# Substitutions in a minibinder against YsnE

The target is the putative N-acetyltransferase YsnE from Planctomycetia, or possibly one domain of it.

Target sequence: MSPGSVSIRTVGDGDEDSLRQVRELIRSFAAEYDACCGAVFAAQGLDAELAGLPGRYAGPSGCLLLASDGRLPAGCGAFRDLGDGTCEMKRLYVAPSHRGTGLGRRLALALIAAADHAGYRRMVLDSIPEMADAVSLYRRLGFRDATPYWDHPAGHAIFMAMDLGGEHESDRPGVEPAR

Starting minibinder sequence: MSATLMQQVIVNYLENKGDKKLKKEVIKKWNKLMKKHGLPPYDEDKEPYLVDEKDEKIYRKEIIKFLKKHGIKLFR

A model of the two together, with the target as the first chain:
Amino acid sequence: MSPGSVSIRTVGDGDEDSLRQVRELIRSFAAEYDACCGAVFAAQGLDAELAGLPGRYAGPSGCLLLASDGRLPAGCGAFRDLGDGTCEMKRLYVAPSHRGTGLGRRLALALIAAADHAGYRRMVLDSIPEMADAVSLYRRLGFRDATPYWDHPAGHAIFMAMDLGGEHESDRPGVEPAR
Amino acid sequence: MSATLMQQVIVNYLENKGDKKLKKEVIKKWNKLMKKHGLPPYDEDKEPYLVDEKDEKIYRKEIIKFLKKHGIKLFR
Repeated sequence: MSPGSVSIRTVGDGDEDSLRQVRELIRSFAAEYDACCGAVFAAQGLDAELAGLPGRYAGPSGCLLLASDGRLPAGCGAFRDLGDGTCEMKRLYVAPSHRGTGLGRRLALALIAAADHAGYRRMVLDSIPEMADAVSLYRRLGFRDATPYWDHPAGHAIFMAMDLGGEHESDRPGVEPAR
Repeated sequence: MSATLMQQVIVNYLENKGDKKLKKEVIKKWNKLMKKHGLPPYDEDKEPYLVDEKDEKIYRKEIIKFLKKHGIKLFR
């Protein structure tokens, strides 16, 4: 796959073709893990979430990304506001045709950058061991195990977190750190 | 966010914008900075890590200086 052949962009209200493609990707994600996670997706209200996209992922407090290879949807990812300077990464998915190309990393780093730019101090996520490639990616990006932030229906859920701005001792007021 | 993760975010940002020239330039700067502190060259696949606290501050200042020089709006 050629470098730069896959583009990543923000999807917002009114972009119905892109929203349709995001729904397709997230349904494929849910179908892939239905056996281990169908009850989790139902508990999260996935159908209502998809019907209402971008919903809580809408800017400026959220973010919804679509990766495209020409007109072909290749991946997606999002974050949403949880309050108190914390956001939650969700729905990070790469279509099977684009796995092993670094696209998941590109999406995750773009979400981290967007969350930092929006002023979040902390990013959290949950996952399950069955999503081994995603969990491995999160660890390589510096996410660390964290205490649960919600009562997860899967008793073996993995919770992880990353500090986004807590290490900055910049004394320049109005340094929107790289924003 | 560690300075080494900030480096990865910047390189990824430039890749996603298609700015191949500046991406190449920034990787050269990261390699020079890392060599000055006795660290391995920049590797986008390596897990981010913290260097000594004093060096982290120096690294962060050099990163911010680079971003300002090139008008890149990253990190709050």

All structures and outcomes here are computed rather than measured, with each effect drawn from a comparison of predicted interfaces.

## Asn12Gln, Lys73Asn and Arg76Lys

Asn12, on the binder's first helix, hydrogen-bonds to the backbone of target Arg106 and rests against that residue and Leu109. In the binder's C-terminal tail, Lys73 grazes target His117, and the Arg76 backbone bonds to target Asp116. Once Asn12Gln, Lys73Asn and Arg76Lys are made, the predicted interaction is severely undermined.

The mutant cannot be placed reliably on the target, and no single substitution can be blamed. The starting design remains the incumbent, the best design so far and the parent of the next mutant.

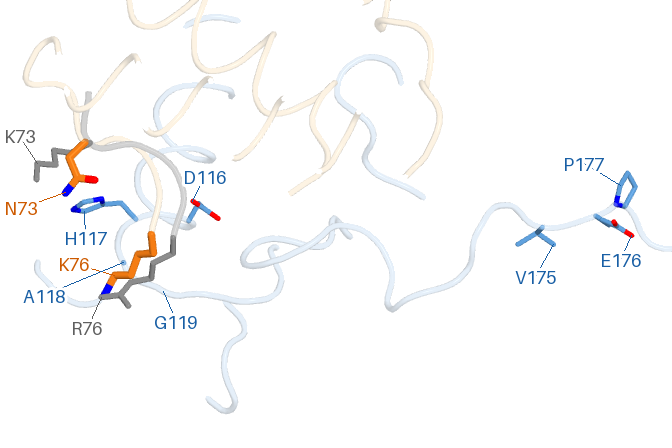
Arg76Lys and Lys73Asn with target Asp116 and His117, showing old side chains in gray, new ones in orange and target residues in blue. Throughout, dashed lines are the polar contacts of just the one model drawn; a bond that most other predictions lack is treated as absent in the text.

## Asn16Met

Binder Asn16, further along the first helix, lies against target Ile8 and hydrogen-bonds to target Arg106. If Asn16Met is tested, it is predicted to come out behind the incumbent. No dependable binding mode emerges. Methionine lacks the amide that bonds to Arg106, which may matter while the helix sits in its present position.

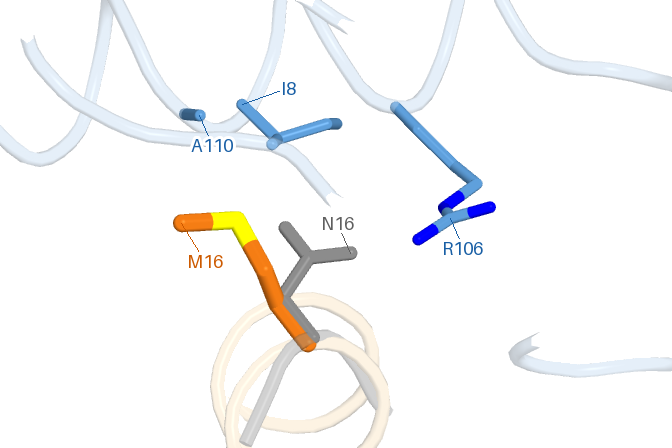
Asn16Met overlaid on the incumbent's pose, with target Ile8, Arg106 and Ala110.

## Arg76Ile

Arg76 ends the binder and reaches target Asp116 through a backbone hydrogen bond. In the predictions, Arg76Ile appears to compromise binding. The mutant's placement is uncertain, and since isoleucine could offer the same backbone bond, that contact does not explain the loss.

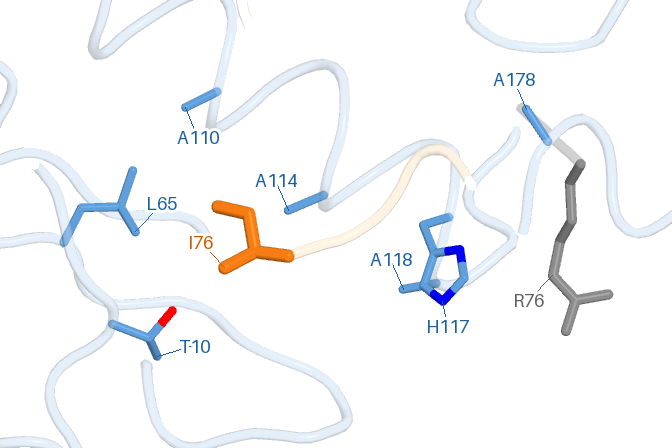
Arg76Ile overlaid on the incumbent's pose, with target Ala114, His117 and Ala118.

## Met1Phe, Glu15Ile and Phe75Gln

Binder Met1 pairs backbone to backbone with target Asp163 and touches Leu164, while Glu15 on the first helix brushes target Arg106. Phe75, in the binder's tail, leans on target Asp116 and makes a backbone hydrogen bond to it. For Met1Phe, Glu15Ile and Phe75Gln together, the model expects binding to fall sharply. With separate regions changed and no trustworthy complex to inspect, the cause stays open.

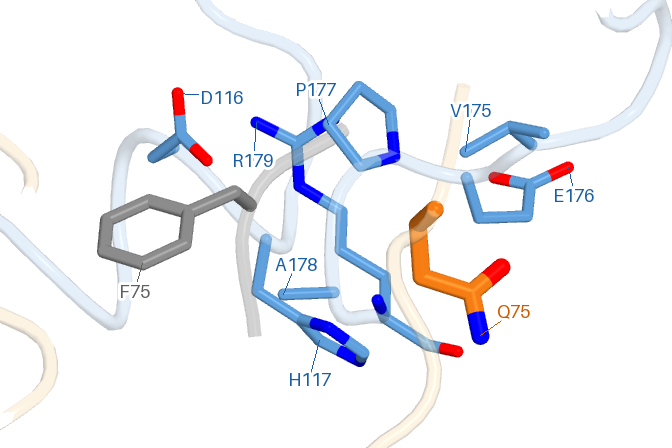
Phe75Gln overlaid on the incumbent's pose, with target Asp116, His117 and Val175 to Arg179.

## Phe75His

This mutant changes only binder Phe75, whose ring lies against target Asp116. Once Phe75His is made, the modelled interaction is greatly weakened, and the binder finds no well-defined position. Histidine is aromatic but smaller and more polar, which suggests that a flat ring alone is not enough here.

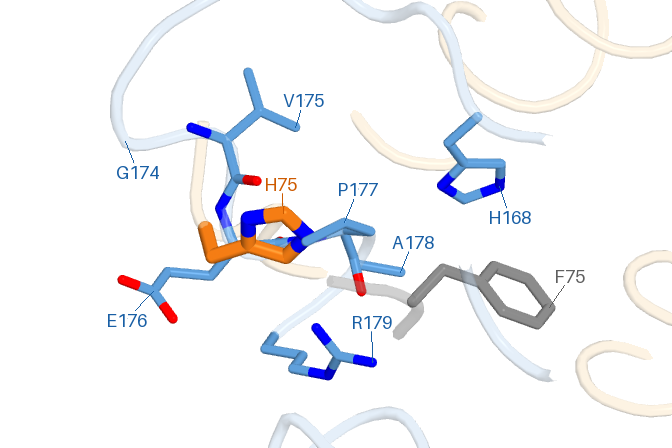
Phe75His overlaid on the incumbent's pose, with target His168 and Gly174 to Arg179.

## Phe75Arg

Here the same binder ring, beside target Asp116, becomes a long, positively charged side chain. If Phe75Arg is tested, it is expected to finish far behind the incumbent. Arginine could in principle pair with the aspartate, but no credible pose supports that. A nonpolar surface probably suits this spot better than a complementary charge.

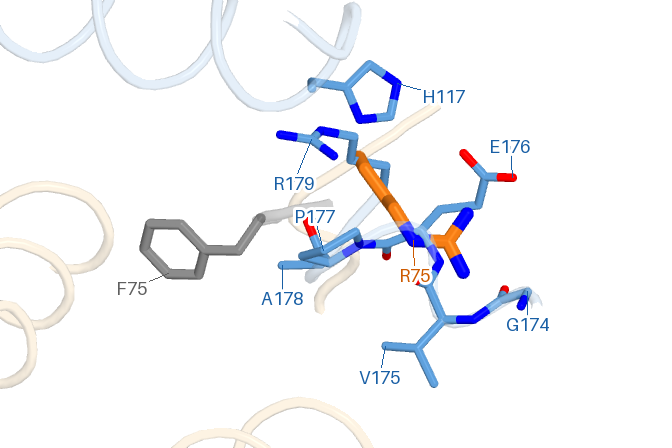
Phe75Arg overlaid on the incumbent's pose, with target His117 and Gly174 to Arg179.

## Arg76Tyr

Tyrosine replaces binder Arg76, whose backbone bonds to target Asp116. By the calculations, Arg76Tyr appears to impair binding, and the geometry of the complex is unresolved. Isoleucine also lost ground here, so arginine's charge or flexibility may help the tail, although its backbone contact gives no evidence for either.

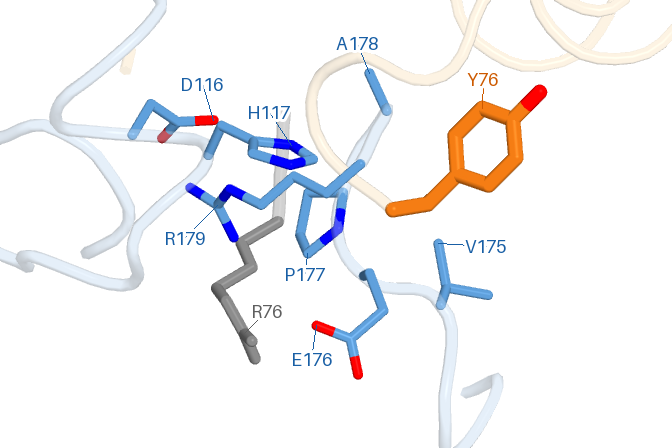
Arg76Tyr overlaid on the incumbent's pose, with target Asp116, His117 and Val175 to Arg179.

## Gln8Glu and Phe75Tyr

Gln8, on the binder's first helix, hydrogen-bonds to target Arg105, and binder Phe75 sits against target Asp116. For Gln8Glu with Phe75Tyr, the model expects a steep drop in binding. One substitution adds a negative charge and the other a hydroxyl, but their effects cannot be separated, and the pose is too uncertain to read.

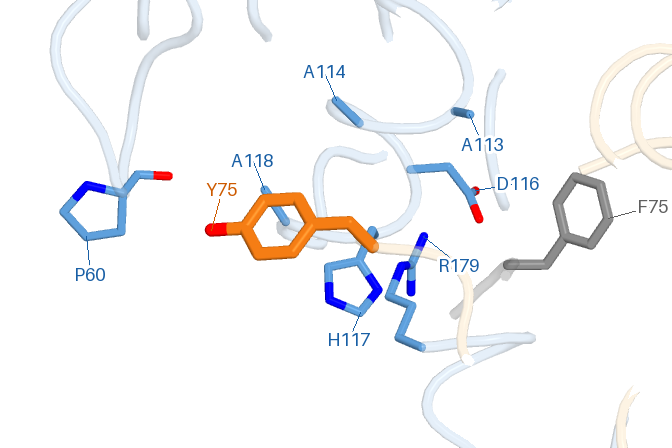
Phe75Tyr overlaid on the incumbent's pose, with target Ala113, Asp116 and His117.

## Val9Ile, Asn16Gln and Leu74Met

Binder Val9, on the first helix, covers target Ala113, which Leu74 in the binder's tail only skims. Binder Asn16 contacts target Ile8 and Arg106. Once Val9Ile, Asn16Gln and Leu74Met are made, the predicted interaction is weakened.

No reliable arrangement is found. Each substitution keeps the general chemistry while lengthening the side chain, so crowding is one possible cause. The starting design is still the incumbent.

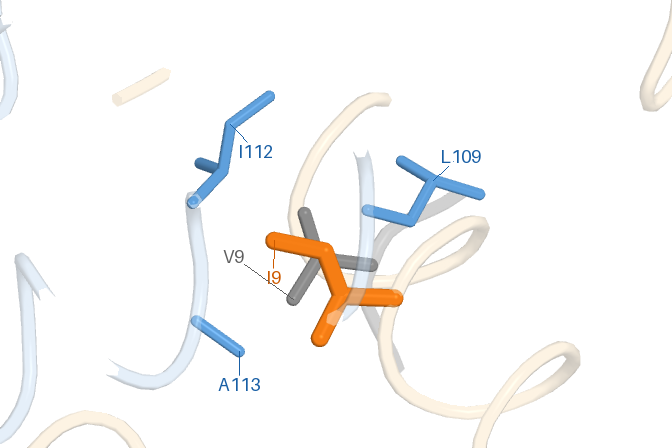
Val9Ile with target Leu109, Ile112 and Ala113.

## Asn12Thr

Binder Asn12 bonds to the backbone of target Arg106 and lies against target Arg106 and Leu109. If Asn12Thr is tested, it is predicted to come out far ahead, and this mutant becomes the incumbent.

Thr12 gives up the hydrogen bond and nestles against target Leu109 and Ala110, and the binder shifts. Its Leu5 now meets target Leu141, its Tyr13 meets His117 and its Leu74 meets Asp116. Binder Asn16 loses its bond to target Arg106, and binder Pro48 leaves target Leu141. Threonine's methyl group probably suits this nonpolar patch of the target helix, allowing closer packing along the interface.

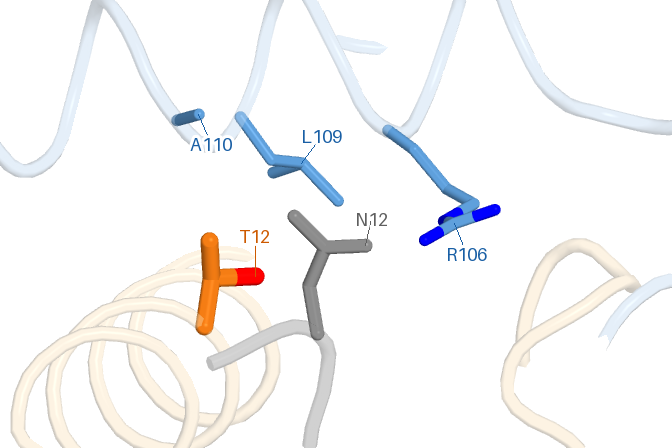
Asn12Thr with target Arg106, Leu109 and Ala110.

## Gln8His

In the new incumbent, binder Gln8 hydrogen-bonds to target Arg105 and touches target Leu109. In the predictions, Gln8His appears to compromise binding badly. Yet His8 keeps both contacts and also presses against Arg105, to which binder Glu44 gains a backbone hydrogen bond. The contacts do not account for the loss.

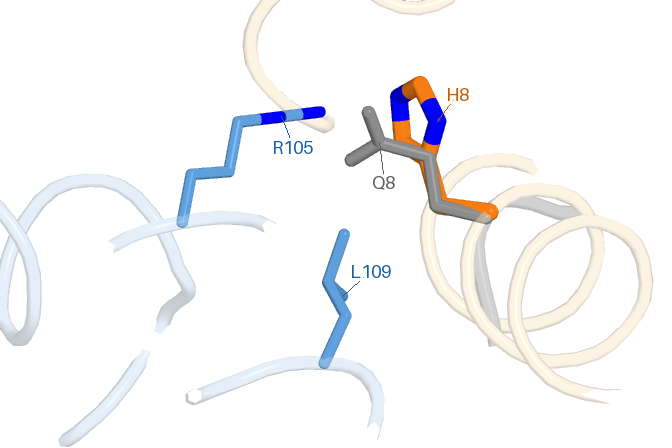
Gln8His with target Arg105 and Leu109.

## Leu5Val, Tyr13Val and Glu15Met

On the binder's first helix, Leu5 rests on target Leu141 and Met162, Tyr13 lies against target His117, and Glu15 just reaches target Arg106. For Leu5Val, Tyr13Val and Glu15Met, the model expects binding to fall a long way. The mutant has no convincing pose. Valine may be too short to preserve the packing at binder positions 5 and 13, though neither change is isolated.

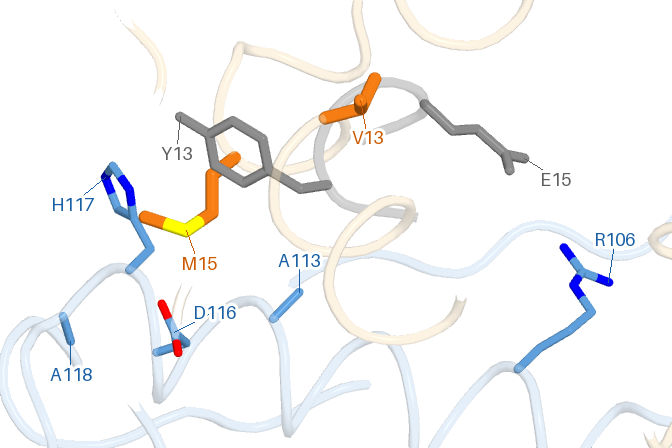
Glu15Met and Tyr13Val overlaid on the incumbent's pose, with target Arg106, Ala113 and His117.

## Glu15Asp, Leu74Ile and Phe75Pro

Binder Glu15 grazes target Arg106, and binder Leu74 lies across target Asp116 and His117. Binder Phe75 touches Asp116 and uses its backbone to bond to that residue and to target Gly166. Once Glu15Asp, Leu74Ile and Phe75Pro are made, the computed interaction is heavily undermined.

New contacts cannot be assigned with confidence. Proline has no backbone NH to donate and restricts the chain, so it could disrupt the tail's bonding, but the other substitutions may contribute.

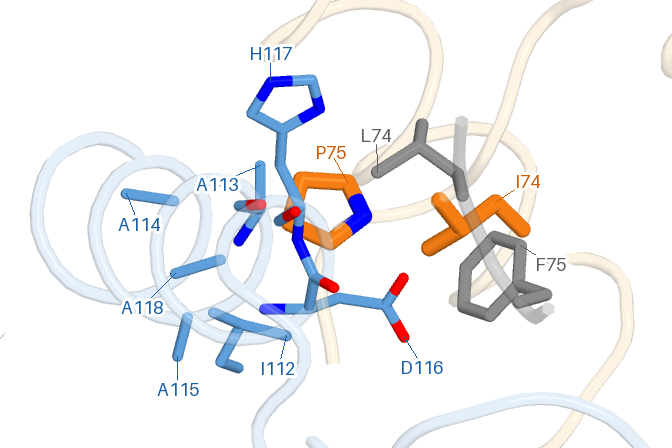
Phe75Pro and Leu74Ile overlaid on the incumbent's pose, with target Ile112 to Ala118.

## Phe75Tyr

This mutant adds only a hydroxyl to binder Phe75, which rests on target Asp116 and makes backbone bonds to it and to Gly166. If Phe75Tyr is tested alone, it is expected to trail the incumbent by a wide margin.

Tyr75 keeps the Asp116 contacts and spreads onto target Gly165 and Gly166, but binder residues 75 and 76 both lose their backbone bonds to Gly166. Accommodating the hydroxyl may pull the tail out of line with this target loop.

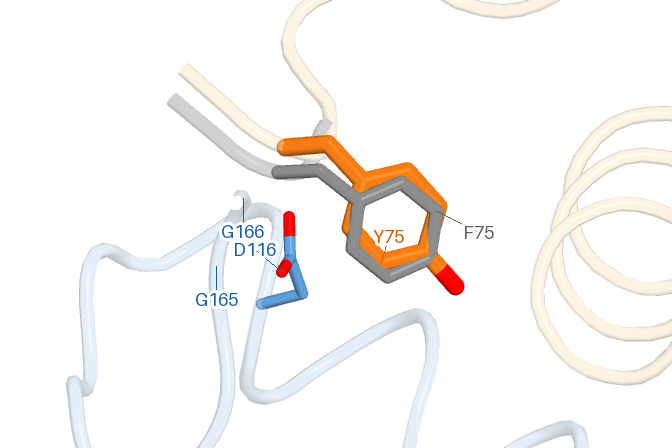
Phe75Tyr with target Asp116, Gly165 and Gly166.

## Gln7Asn, Thr12Asn and Pro48Asn

On the binder's first helix, Gln7 makes no lasting target contact, while Thr12 sits on target Leu109 and Ala110. Pro48, in a binder loop, brushes target Arg105. By the calculations, Gln7Asn, Thr12Asn and Pro48Asn together appear to reduce binding, so the incumbent keeps Thr12.

The pose shifts, and the starting design's hydrogen bonds return, from binder Asn12 and Asn16 to target Arg106 and from binder Glu44 to target Arg105. Binder Leu5 and Tyr13 part from target Leu141 and His117, and binder Glu47 loses a salt bridge to target Arg140. This largely reverses the effects of Asn12Thr, making position 12 the likeliest cause, though it does not change alone.

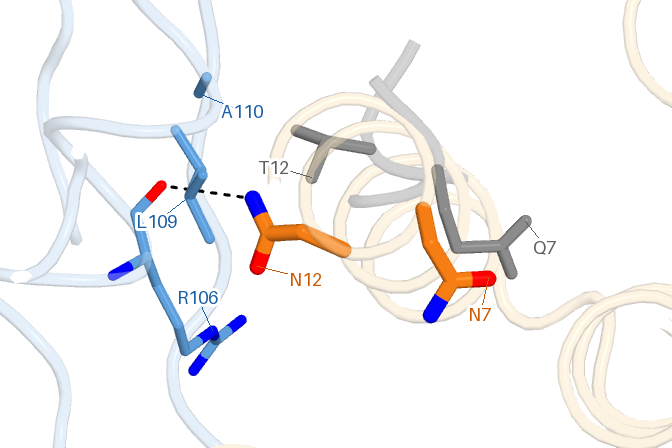
Thr12Asn and Gln7Asn with target Arg106, Leu109 and Ala110.

## Asn16Met and Glu53Trp

In the incumbent, binder Asn16 only skims target Ala110, and Glu53, in a binder loop, has no consistent partner on the target. For Asn16Met with Glu53Trp, the model expects binding to rise substantially, and both are carried forward.

Met16 settles against target Ile8 and Ala110, and Trp53 against target Pro173. Either nonpolar contact could supply the gain. Asn16Met alone set the starting design back, but there it cost a hydrogen bond to target Arg106. That bond is already absent here, which may make methionine easier to accept.

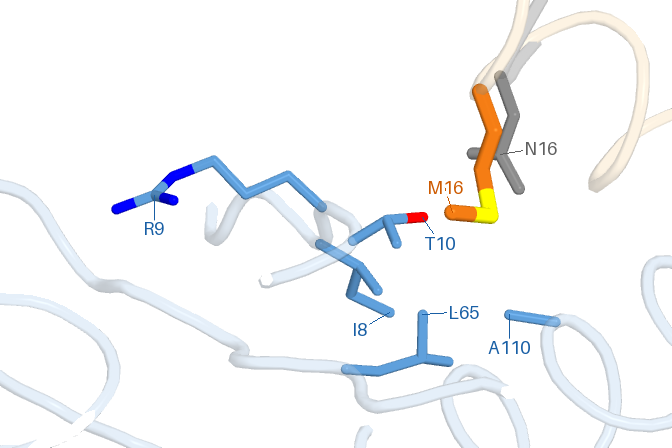
Asn16Met with target Ile8, Leu65 and Ala110.

## Phe75Ile

Binder Phe75 now lies against target Asp116 and Gly165, with its backbone still bonded to Asp116. Once Phe75Ile is made, the predicted interaction is weakened, and the incumbent stands. Ile75 retains the hydrogen bond but loses the packing, suggesting that a nonpolar side chain also needs the ring's reach and shape.

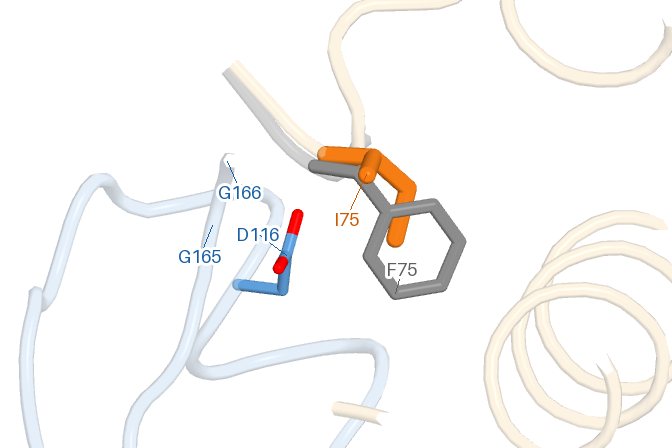
Phe75Ile with target Asp116, Gly165 and Gly166.

## Thr12Gln, Met16Val and Arg60Lys

Binder Thr12 touches target Leu109 and Ala110, and binder Met16 touches target Ile8 and Ala110. Arg60, on the binder's third helix, forms a salt bridge with target Asp171. If Thr12Gln, Met16Val and Arg60Lys are tested together, they are predicted to come out ahead of the incumbent, and all three are kept.

Gln12 preserves threonine's contacts while also touching and hydrogen-bonding to target Arg106. Val16 fits against target Ile8 and Leu65, both in strands, and Lys60 holds no stable contact. As the pose shifts, binder Glu15 bonds to the backbone of target Ile8 and binder Glu44 meets target Arg106, although binder Lys23 brings a like charge near that arginine.

The helix's new contacts plausibly outweigh the lost salt bridge, but no substitution can take sole credit. Gln12 also appeared in the first mutant, which fared very poorly, so its value may depend on the surrounding sequence.

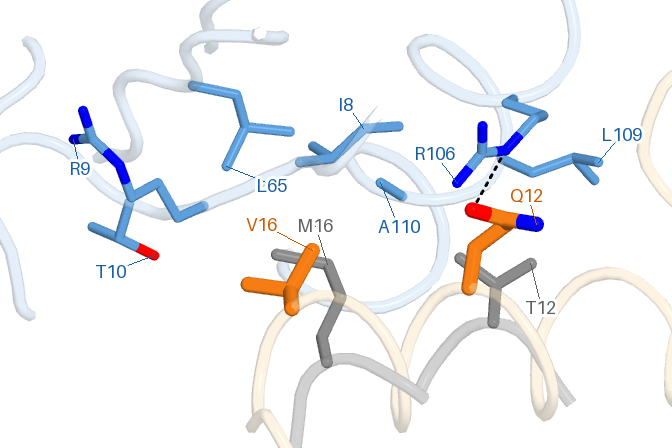
Thr12Gln and Met16Val with target Ile8, Leu65, Arg106, Leu109 and Ala110.

## Asn12Gln, Asn16Val, Glu53Trp and Arg60Lys combined

The best design overall carries these four net substitutions. Its interface is modelled with confidence, and it is predicted to bind far better than the starting design.

Final sequence: MSATLMQQVIVQYLEVKGDKKLKKEVIKKWNKLMKKHGLPPYDEDKEPYLVDWKDEKIYKKEIIKFLKKHGIKLFR

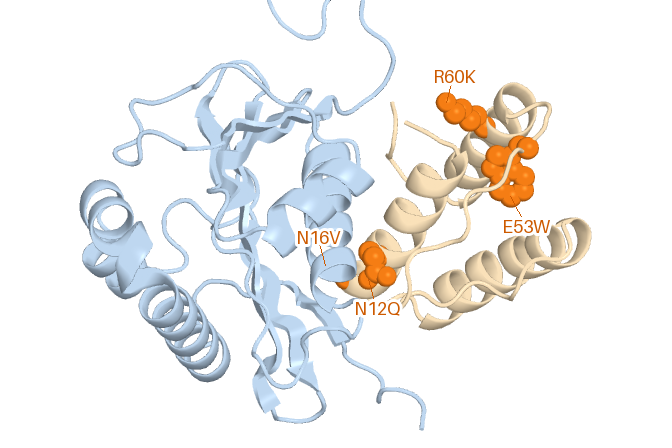
The whole final complex, with the target in pale blue, the binder in pale orange and side chains that differ from the start as orange spheres.

## What YsnE wants from a binder

The predictions favor a binder helix laid along target Arg105 to His117. Nonpolar or aromatic side chains supply much of the packing: binder Leu5 on target Leu141, Val9 on Ala113, and Tyr13 on Ala113 and His117. Binder position 12 does best when it reaches target Leu109 and Ala110, as threonine does and as glutamine does in the final combination. With that packing in place, the favored designs have a nonpolar residue at position 16 against target Ile8.

Polar contacts surround this core. Binder Gln8 bonds to target Arg105, the binder's acidic Glu15, Glu44 and Asp45 pair with target Arg106, and its Glu47 pairs with target Arg140, although no mutant isolates these salt bridges. The binder's tail holds target Asp116, His117 and Gly166 through Leu74 packing and hydrogen bonds involving the backbone. Phenylalanine at 75 and arginine at 76 are preferred over every alternative tried.

The predictions argue against replacing either of those two residues, placing histidine at binder position 8, keeping asparagine at 12, or removing Asn16 while it still bonds to target Arg106. More tentatively, they discourage shortening binder Leu5 and Tyr13.